Q: What is the target?

A: A PTS EIIB type-4 domain-containing protein from Coriobacteriaceae. All structures and binding effects here are computed, not measured.

Q: The target sequence is: MVELLRVDDRLLHGQVAYAWSKSLPINLIVIANDEVSQDKTAKATFALAKPAGMNLVISTIKKTIAFLGSEKARNYRALVLVNNLDDAAAIARSTEGISAINVGGMRECDGSKRYLPAVCLTPHDTEVIAALSHEGYEVYAQQVPSDTKTNLAGLLG

The starting minibinder is: HRLSSREKRRYIRALFQSYRDIVSDLYSGDTGLSESEIRDVIRELPRKLIRMVRGILGDDYDIVI

Co-folded model of the target and the binder:
């Protein structure tokens, strides 16, 4: 069961590890990223960031989708982290029970525009958000649990 | 199986940077954590960091990776 699907360009960091993990009834953090799944240095840094007593899985997008559709996944309450909106969309569209996508942090990059203090989006990102909204997903910005949700499709529209 | 000295240094640098980033994240905004919760993390995180570094230096990767 997916408690939160979150886009964060830093994936698992101190605010996610401790603030979001405290506020959500989760027992599993899944980092879904093809590059990180093969990067032993990055895996070690995320192992350091993991709170005590939490399960951590670092996996490809394909393996994450397969896991979330499996009977084994029913035994978990998961926080799923991706670092881009395309991967969030792939997971959401391929996994039953996901109705919302959290956008937590997207730093400035070439071609991006700042829409909120923590959220920079490219034109492609805005197209992905519009498509997801049309498909019935709530796509919202919320950096930390104490923040008010901001609907991104409404902001962009 | 066994990391080179260069690889070990890369891992250890990345771990120390991650440690600094975690501490910075805890103090950089409203996380909803109490001061005592932050103190508990700040107390335990260096112990975990040292265990992982010692594991890397001793070629014992079960406690790190």
């Amino acid at each position: 069961m997916v408690e939160l699907l979150r886009v964060d360009d830093r994936l698992l960091h101190g605010q996610v590890a401790y603030a979001w993990s405290k506020s959500l009834p989760i027992n599993l953090i899944v980092i879904a990223n093809d590059e990180v799944s093969q990067d032993k240095t990055a895996k070690a840094t995320f192992a350091l960031a993991k709170p005590a007593g939490m399960n951590l899985v670092i996996s490809t997008i394909k393996k994450t989708i397969a896991f979330l559709g499996s009977e084994k996944a029913r035994n978990y309450r998961a926080l799923v982290l991706v670092n881009n909106l395309d991967d969030a969309a792939a997971i959401a569209r391929s996994t039953e029970g996901i109705s919302a996508i959290n956008v937590g942090g997207m730093r400035e990059c070439d071609g991006s525009k700042r829409y909120l203090p923590a959220v920079c989006l490219t034109p492609h990102d805005t197209e992905v958000i519009a498509a997801l909204s049309h498909e019935g997903y709530e796509v919202y910005a919320q950096q930390v649990p104490s923040d008010t949700k901001t609907n991104l499709a409404g902001l962009l529209g | 199986h066994r990391l080179s000295s260069r690889e070990k240094r890369r891992y250890i640098r990345a771990l120390f940077q991650s440690y600094r980033d975690i501490v910075s994240d805890l103090y950089s905004g409203d996380t909803g954590l109490s001061e005592s919760e932050i103190r508990d993390v700040i107390r335990e995180l260096p112990r975990k960091l040292i265990r992982m570094v010692r594991g890397i230096l001793g070629d014992d990767y079960d406690i790190v990776i």

Where do they meet?

A: The binder's two helices cover a site that includes the target's Gly14, Tyr18, Lys22 and the stretch from Lys40 to Lys50. Each mutant is compared with the template, the best design so far.

Q: What do Tyr11→Leu and Leu15→Ser do in the binder's first helix?

A: Tyr11 rests on target Lys40, Thr41 and Ala44, and Leu15 on Ala44 and Leu48. The predicted effect is strongly negative. Leu11 misses Ala44 and Ser15 only grazes its partners, probably leaving nonpolar surface uncovered.

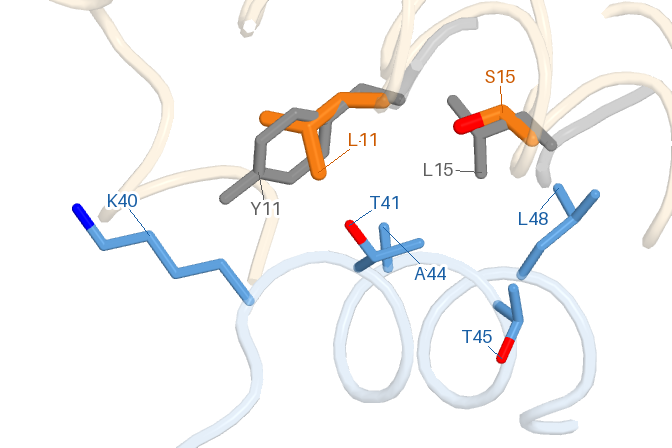
Tyr11→Leu and Leu15→Ser near target Thr41, Ala44 and Leu48, with old side chains gray, new ones orange and target residues blue. Throughout, dashed lines are the polar contacts of just the one model drawn; the text follows the consensus of the predictions, so the two can differ.

Q: And Ser18→Thr with Met52→Ile?

A: Ser18 hydrogen-bonds to the backbone of target Thr45, while Met52, in the second helix, covers target Ala44, Ala47 and Leu48. The pair is predicted to be very damaging. Thr18 adds Leu48 contact but lacks the bond, and the shorter Ile52 reaches only Leu48.

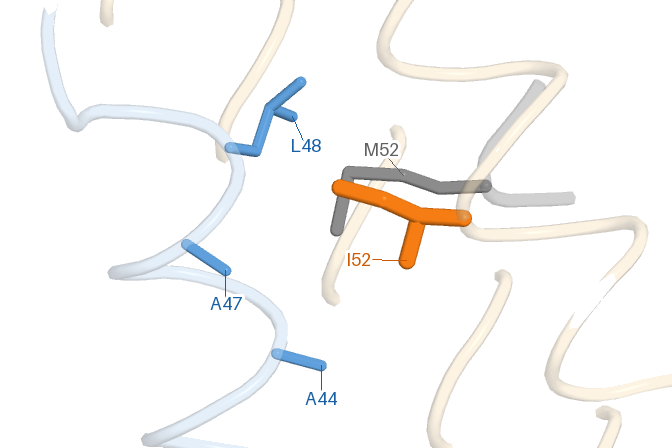
Met52→Ile beside target Ala44, Ala47 and Leu48.

Q: What about Ser18→Val, Leu33→Trp and Lys48→Glu?

A: Ser18 holds target Thr45, loop residue Leu33 touches target Tyr18, and Lys48 bonds to the target backbone at Ala47, Leu48 and Lys50. This mutant is predicted to be highly deleterious. It has no reliable placement, so contacts cannot explain why.

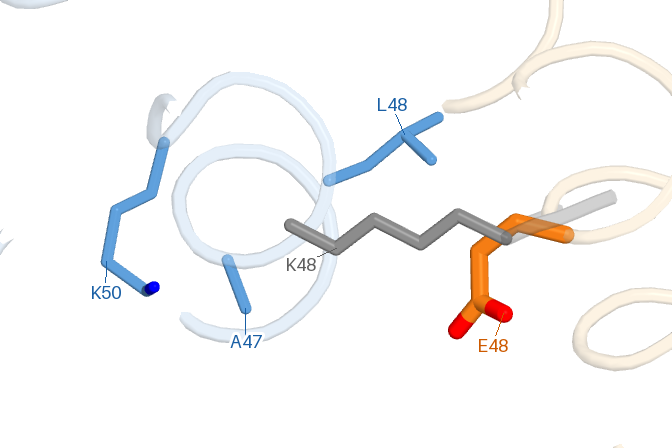
Lys48→Glu near target Ala47, Leu48 and Lys50.

Q: How do Tyr11→Phe, Tyr19→Arg and Val41→Lys fare?

A: Tyr11 spans target Lys40, Thr41 and Ala44, Tyr19 skims target Leu48, and Val41 meets target Tyr18. The predicted effect is sharply negative. The replacements keep those partners, but binder Arg10 loses its hydrogen bond to target Thr41. The added positive charges may also suit this lysine-rich site poorly.

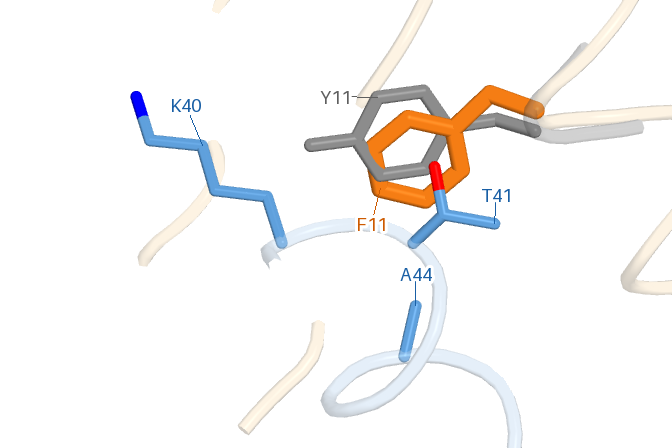
Tyr11→Phe against target Lys40, Thr41 and Ala44.

Q: And Tyr19→Lys with Leu45→Tyr?

A: Leu45 lies against target Leu48, which Tyr19 only brushes. A large negative effect is predicted. Tyr45 hydrogen-bonds to target Tyr18 and the Leu48 backbone, yet binder Arg10 again loses its bond. New polar contacts need not repay disturbances elsewhere.

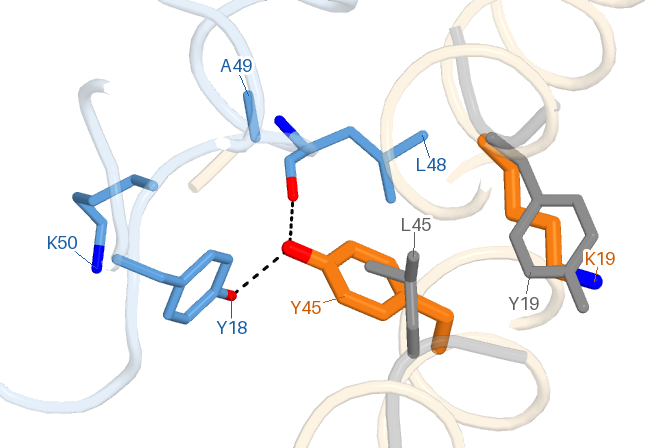
Leu45→Tyr and Tyr19→Lys near target Tyr18 and Leu48.

Q: What about Tyr11→Ile and Ile22→Val?

A: Tyr11 covers target Lys40, Thr41 and Ala44; Ile22 touches target Leu48 and Ala49. The pair is predicted to be beneficial and becomes the template. Ile11 keeps Thr41, Val22 keeps Ala49, and binder Leu3 now reaches Lys40. Smaller side chains may seat the helix better, though neither is tested alone.

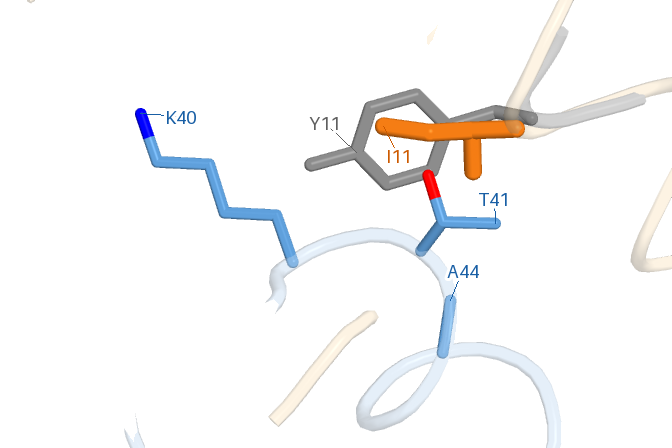
Tyr11→Ile beside target Lys40, Thr41 and Ala44.

Q: What happens with Ser18→Glu, Leu33→Tyr and Ile65→Phe?

A: Ser18 bonds to target Thr45, Leu33 touches target Tyr18, and terminal Ile65 has no stable partner. The combination is predicted to be neutral, so the template stays. Glu18 touches target Thr45, Leu48 and Ala49, Tyr33 adds Lys22, and Phe65 finds Lys40. Losing the serine's bond and binder Asp25's salt bridge to target Arg10 may offset this.

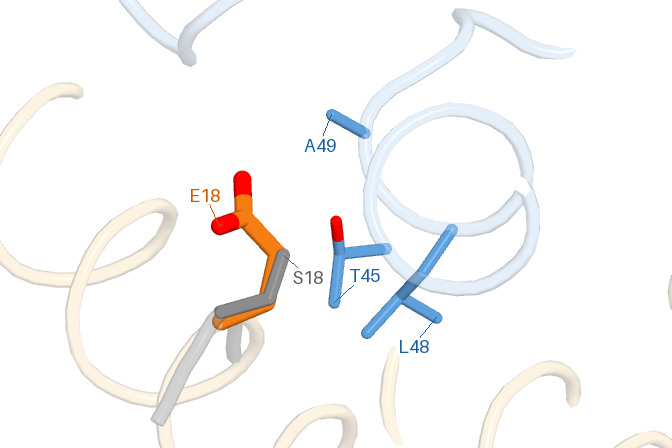
Ser18→Glu near target Thr45, Leu48 and Ala49.

Q: And Tyr19→Phe, Val41→Gln and Lys48→Glu?

A: Tyr19 skims target Leu48, Val41 meets target Tyr18, and Lys48 bonds to the target backbone. These are predicted to be damaging. Gln41 gains hydrogen bonds to target Tyr18 and the Ala52 backbone, but Glu48 cannot donate to backbone carbonyls as lysine does. That probably outweighs any relief from repulsion by target Lys50.

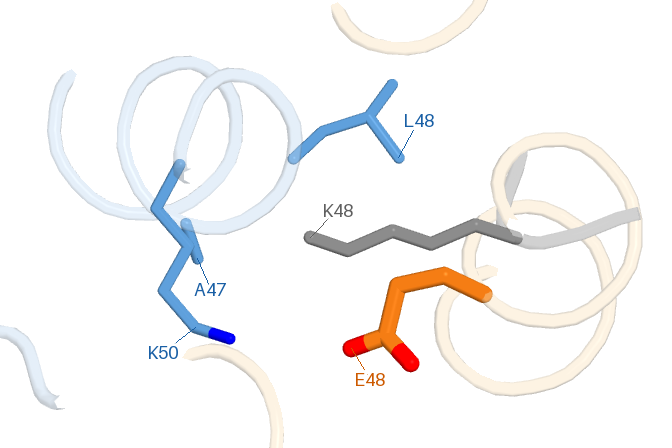
Lys48→Glu beside target Ala47, Leu48 and Lys50.

Q: How about Leu26→Phe with Glu37→Ser?

A: Leu26 leans on target Tyr18, and Glu37 forms a salt bridge with target Lys22. The predicted effect is strongly negative. The bridge disappears, and Phe26 spreads onto target Gly14 and Gln15, perhaps displacing binder Asp25, which loses its hold on Gly14.

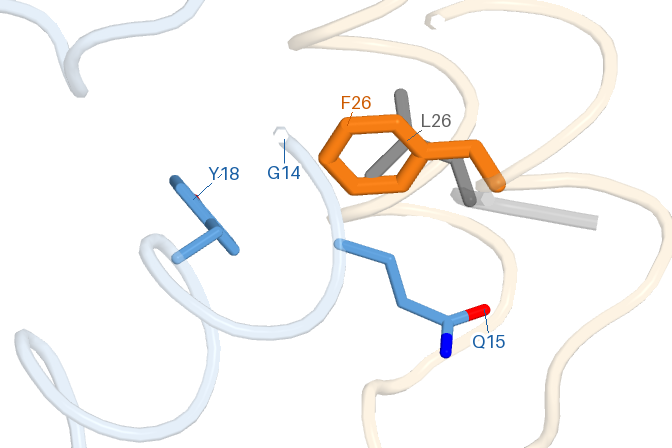
Leu26→Phe against target Gly14, Gln15 and Tyr18.

Q: What do Thr31→Phe, Val64→Trp and Ile65→Trp do?

A: Thr31 grazes target Ala19, Val64 touches target Ala44, and Ile65 is free. They are predicted to be severely deleterious. Phe31 reaches target Gln15, Ala19 and Val144, and the tryptophans cover Lys43, Ala44 and Ala47 between them. The added contacts do not explain the loss.

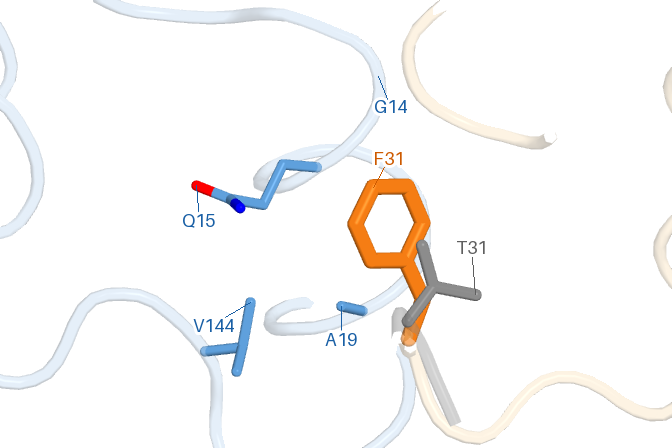
Thr31→Phe near target Gln15, Ala19 and Val144.

Q: And Ser18→Glu, Val64→Ile and Ile65→Val?

A: Ser18 bonds to target Thr45; of the other two, only Val64 has a steady partner, target Ala44. The mutant is predicted to be tolerated, without replacing the template. Glu18 trades the bond for Leu48 contact, Ile64 shifts to target Lys43, and Val65 meets target Leu56 and Ile58, apparently an even exchange.

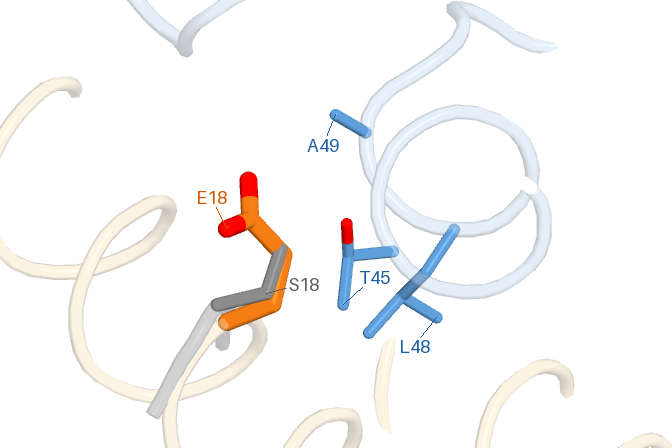
Ser18→Glu beside target Thr45, Leu48 and Ala49.

Q: What about Ser18→Glu, Ile63→Lys and Ile65→Phe?

A: Ser18 has its bond to target Thr45, and neither isoleucine engages the target steadily. This set is predicted to be advantageous and becomes the template. Glu18 lies on target Thr45 and Leu48, Phe65 covers Lys40, Lys43 and Ala44, and Lys63 stays free, while binder Asp25 loses its salt bridge. The ring's broader seat may help, but Glu18 and Phe65 also appear together in a neutral mutant, so context matters.

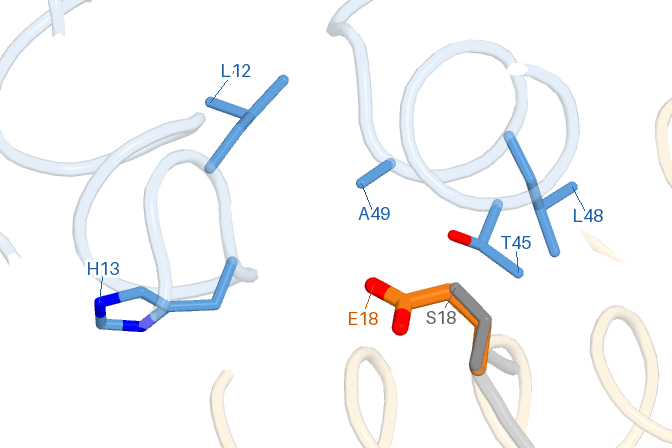
Ser18→Glu among target His13, Thr45 and Leu48.

Q: How do Ile11→Asn, Glu18→Thr and Leu33→Met compare?

A: Ile11 touches target Lys40 and Thr41, Glu18 touches Thr45 and Leu48, and Leu33 touches Tyr18. The predicted effect is negative. Thr18 and Met33 keep those partners. Asn11 hydrogen-bonds to Thr41, but both it and binder Leu3 are off Lys40, suggesting nonpolar cover matters more here.

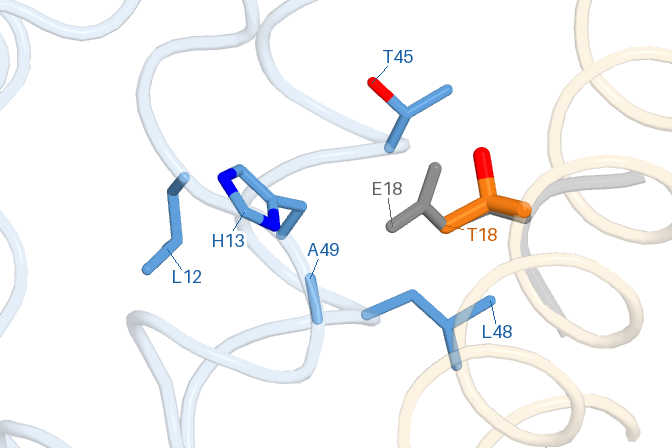
Glu18→Thr near target Thr45 and Leu48.

Q: And Glu18→Val, Glu37→Ile and Met52→Phe?

A: Glu18 rests on target Thr45 and Leu48, Glu37 pairs with target Lys22, and Met52 covers target Ala47 and Leu48. The mutant is predicted to be very damaging. Val18 and Phe52 keep their partners, but Lys22 loses both the salt bridge and its bond to binder Gly32's backbone, a likely cause.

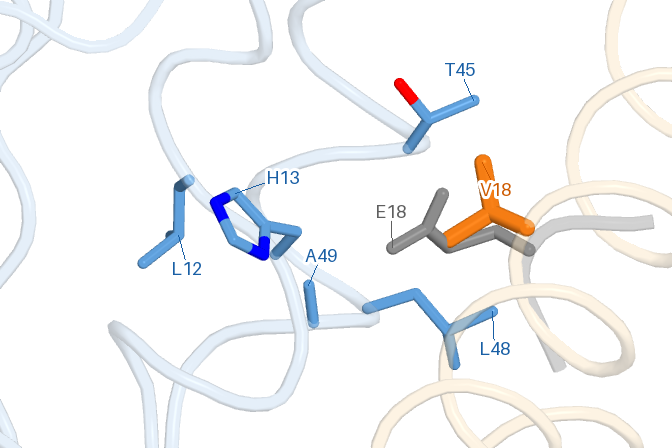
Glu18→Val beside target Thr45 and Leu48.

Q: What about Leu33→Tyr with Lys48→Asp?

A: Leu33 touches target Tyr18, and Lys48 bonds to the target backbone around Leu48. A strongly negative effect is predicted. Tyr33 adds Lys22 contact, while Asp48 scarcely reaches the target and binder Arg10 loses its bond. Since Tyr33 also occurs in a neutral mutant, aspartate is the likelier cause.

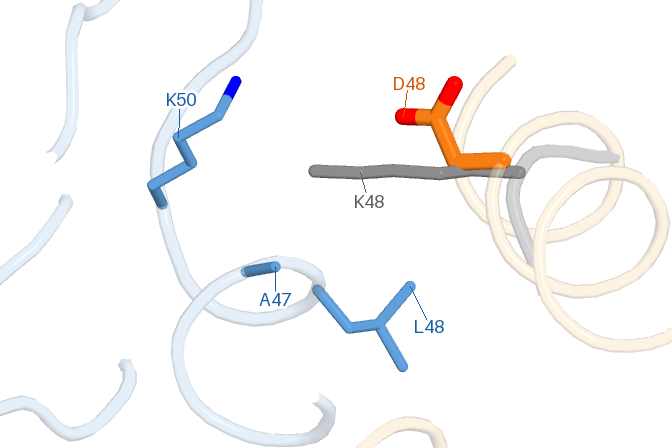
Lys48→Asp near target Ala47, Leu48 and Lys50.

Q: And Arg10→Leu, Glu18→Phe and Asp30→Asn?

A: Binder Arg10 bonds to target Thr41, Glu18 lies on Thr45 and Leu48, and Asp30 brushes Gln15, Ala19 and Val144. Together these are predicted to be highly deleterious. No dependable binding arrangement emerges, leaving the cause uncertain.

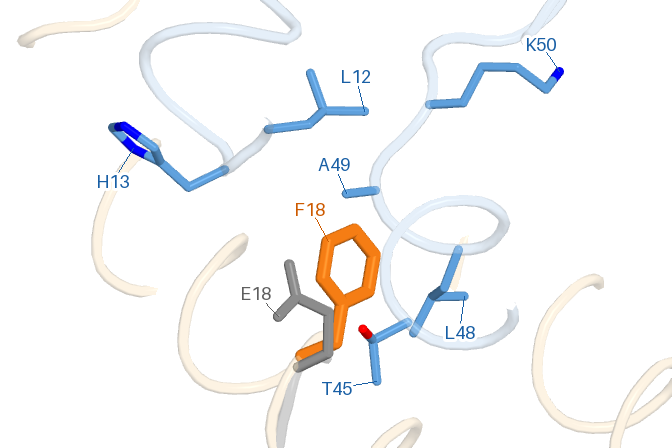
Glu18→Phe, overlaid on the template's pose, near target His13, Thr45 and Leu48.

Q: What do Arg10→Pro and Lys48→Glu do?

A: The old residues hydrogen-bond to target Thr41 and the target backbone around Leu48, respectively. The predicted effect is negative. Both sets of bonds vanish, though Glu48 still touches Leu48, and proline may also distort the first helix.

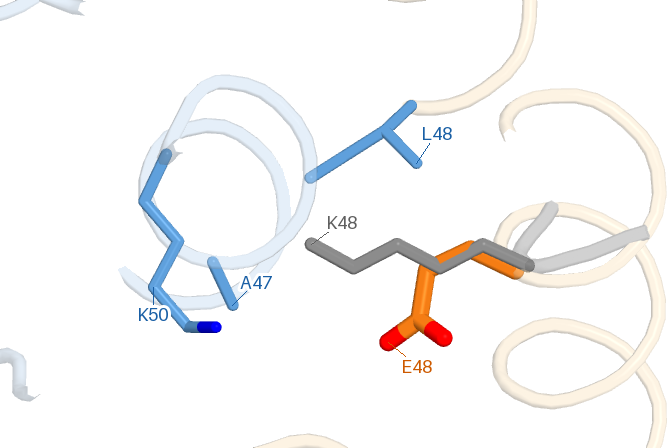
Lys48→Glu against target Ala47, Leu48 and Lys50.

Q: And His1→Ser with Val64→Ile?

A: His1 has no steady partner, and Val64 skims target Ala44 and Ala47. The pair is predicted to be neutral and is not kept. Ser1 grazes target Lys40, Ile64 settles on Ala44 and binder Tyr61 bonds to the Lys40 backbone, but Phe65 leaves both residues for Ala47. The tail seems merely to rearrange.

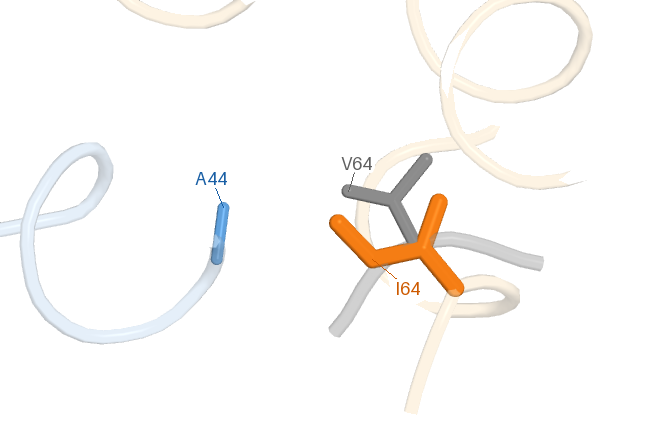
Val64→Ile beside target Ala44.

Q: Which design is best overall?

A: The one carrying Tyr11→Ile, Ser18→Glu, Ile22→Val, Ile63→Lys and Ile65→Phe, predicted to be far better than the start: HRLSSREKRRIIRALFQEYRDVVSDLYSGDTGLSESEIRDVIRELPRKLIRMVRGILGDDYDKVF

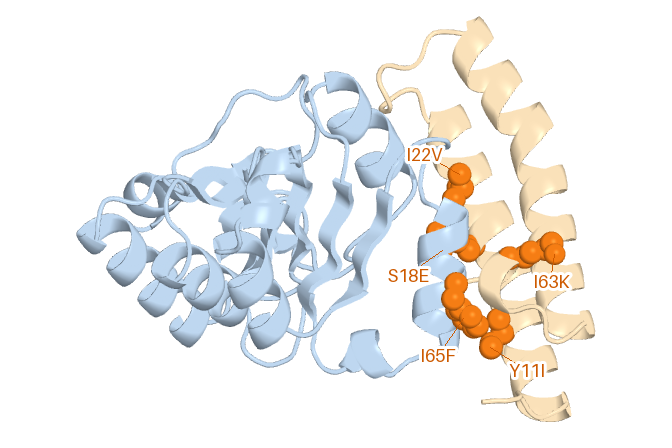
The final complex, with the target pale blue, the binder pale orange and the changed side chains as orange spheres.

Q: What does this target want from a binder?

A: The predictions favor aliphatic side chains at binder positions 11, 15, 22, 45, 49 and 52 along the target helix from Lys40 to Ala49, and at 26, 33 and 41 around target Tyr18. Glu18 and a terminal Phe65 fit alongside them.

They also favor keeping the binder's polar anchors: Arg10 to target Thr41, Asp25 to Gly14, Glu37 to Lys22, and Lys48 to the backbone around Leu48. They argue against an acid at 48, polar residues at 11 and 15, and piling bulky rings into the loop and tail. Because the mutations come in groups, each single preference remains an inference.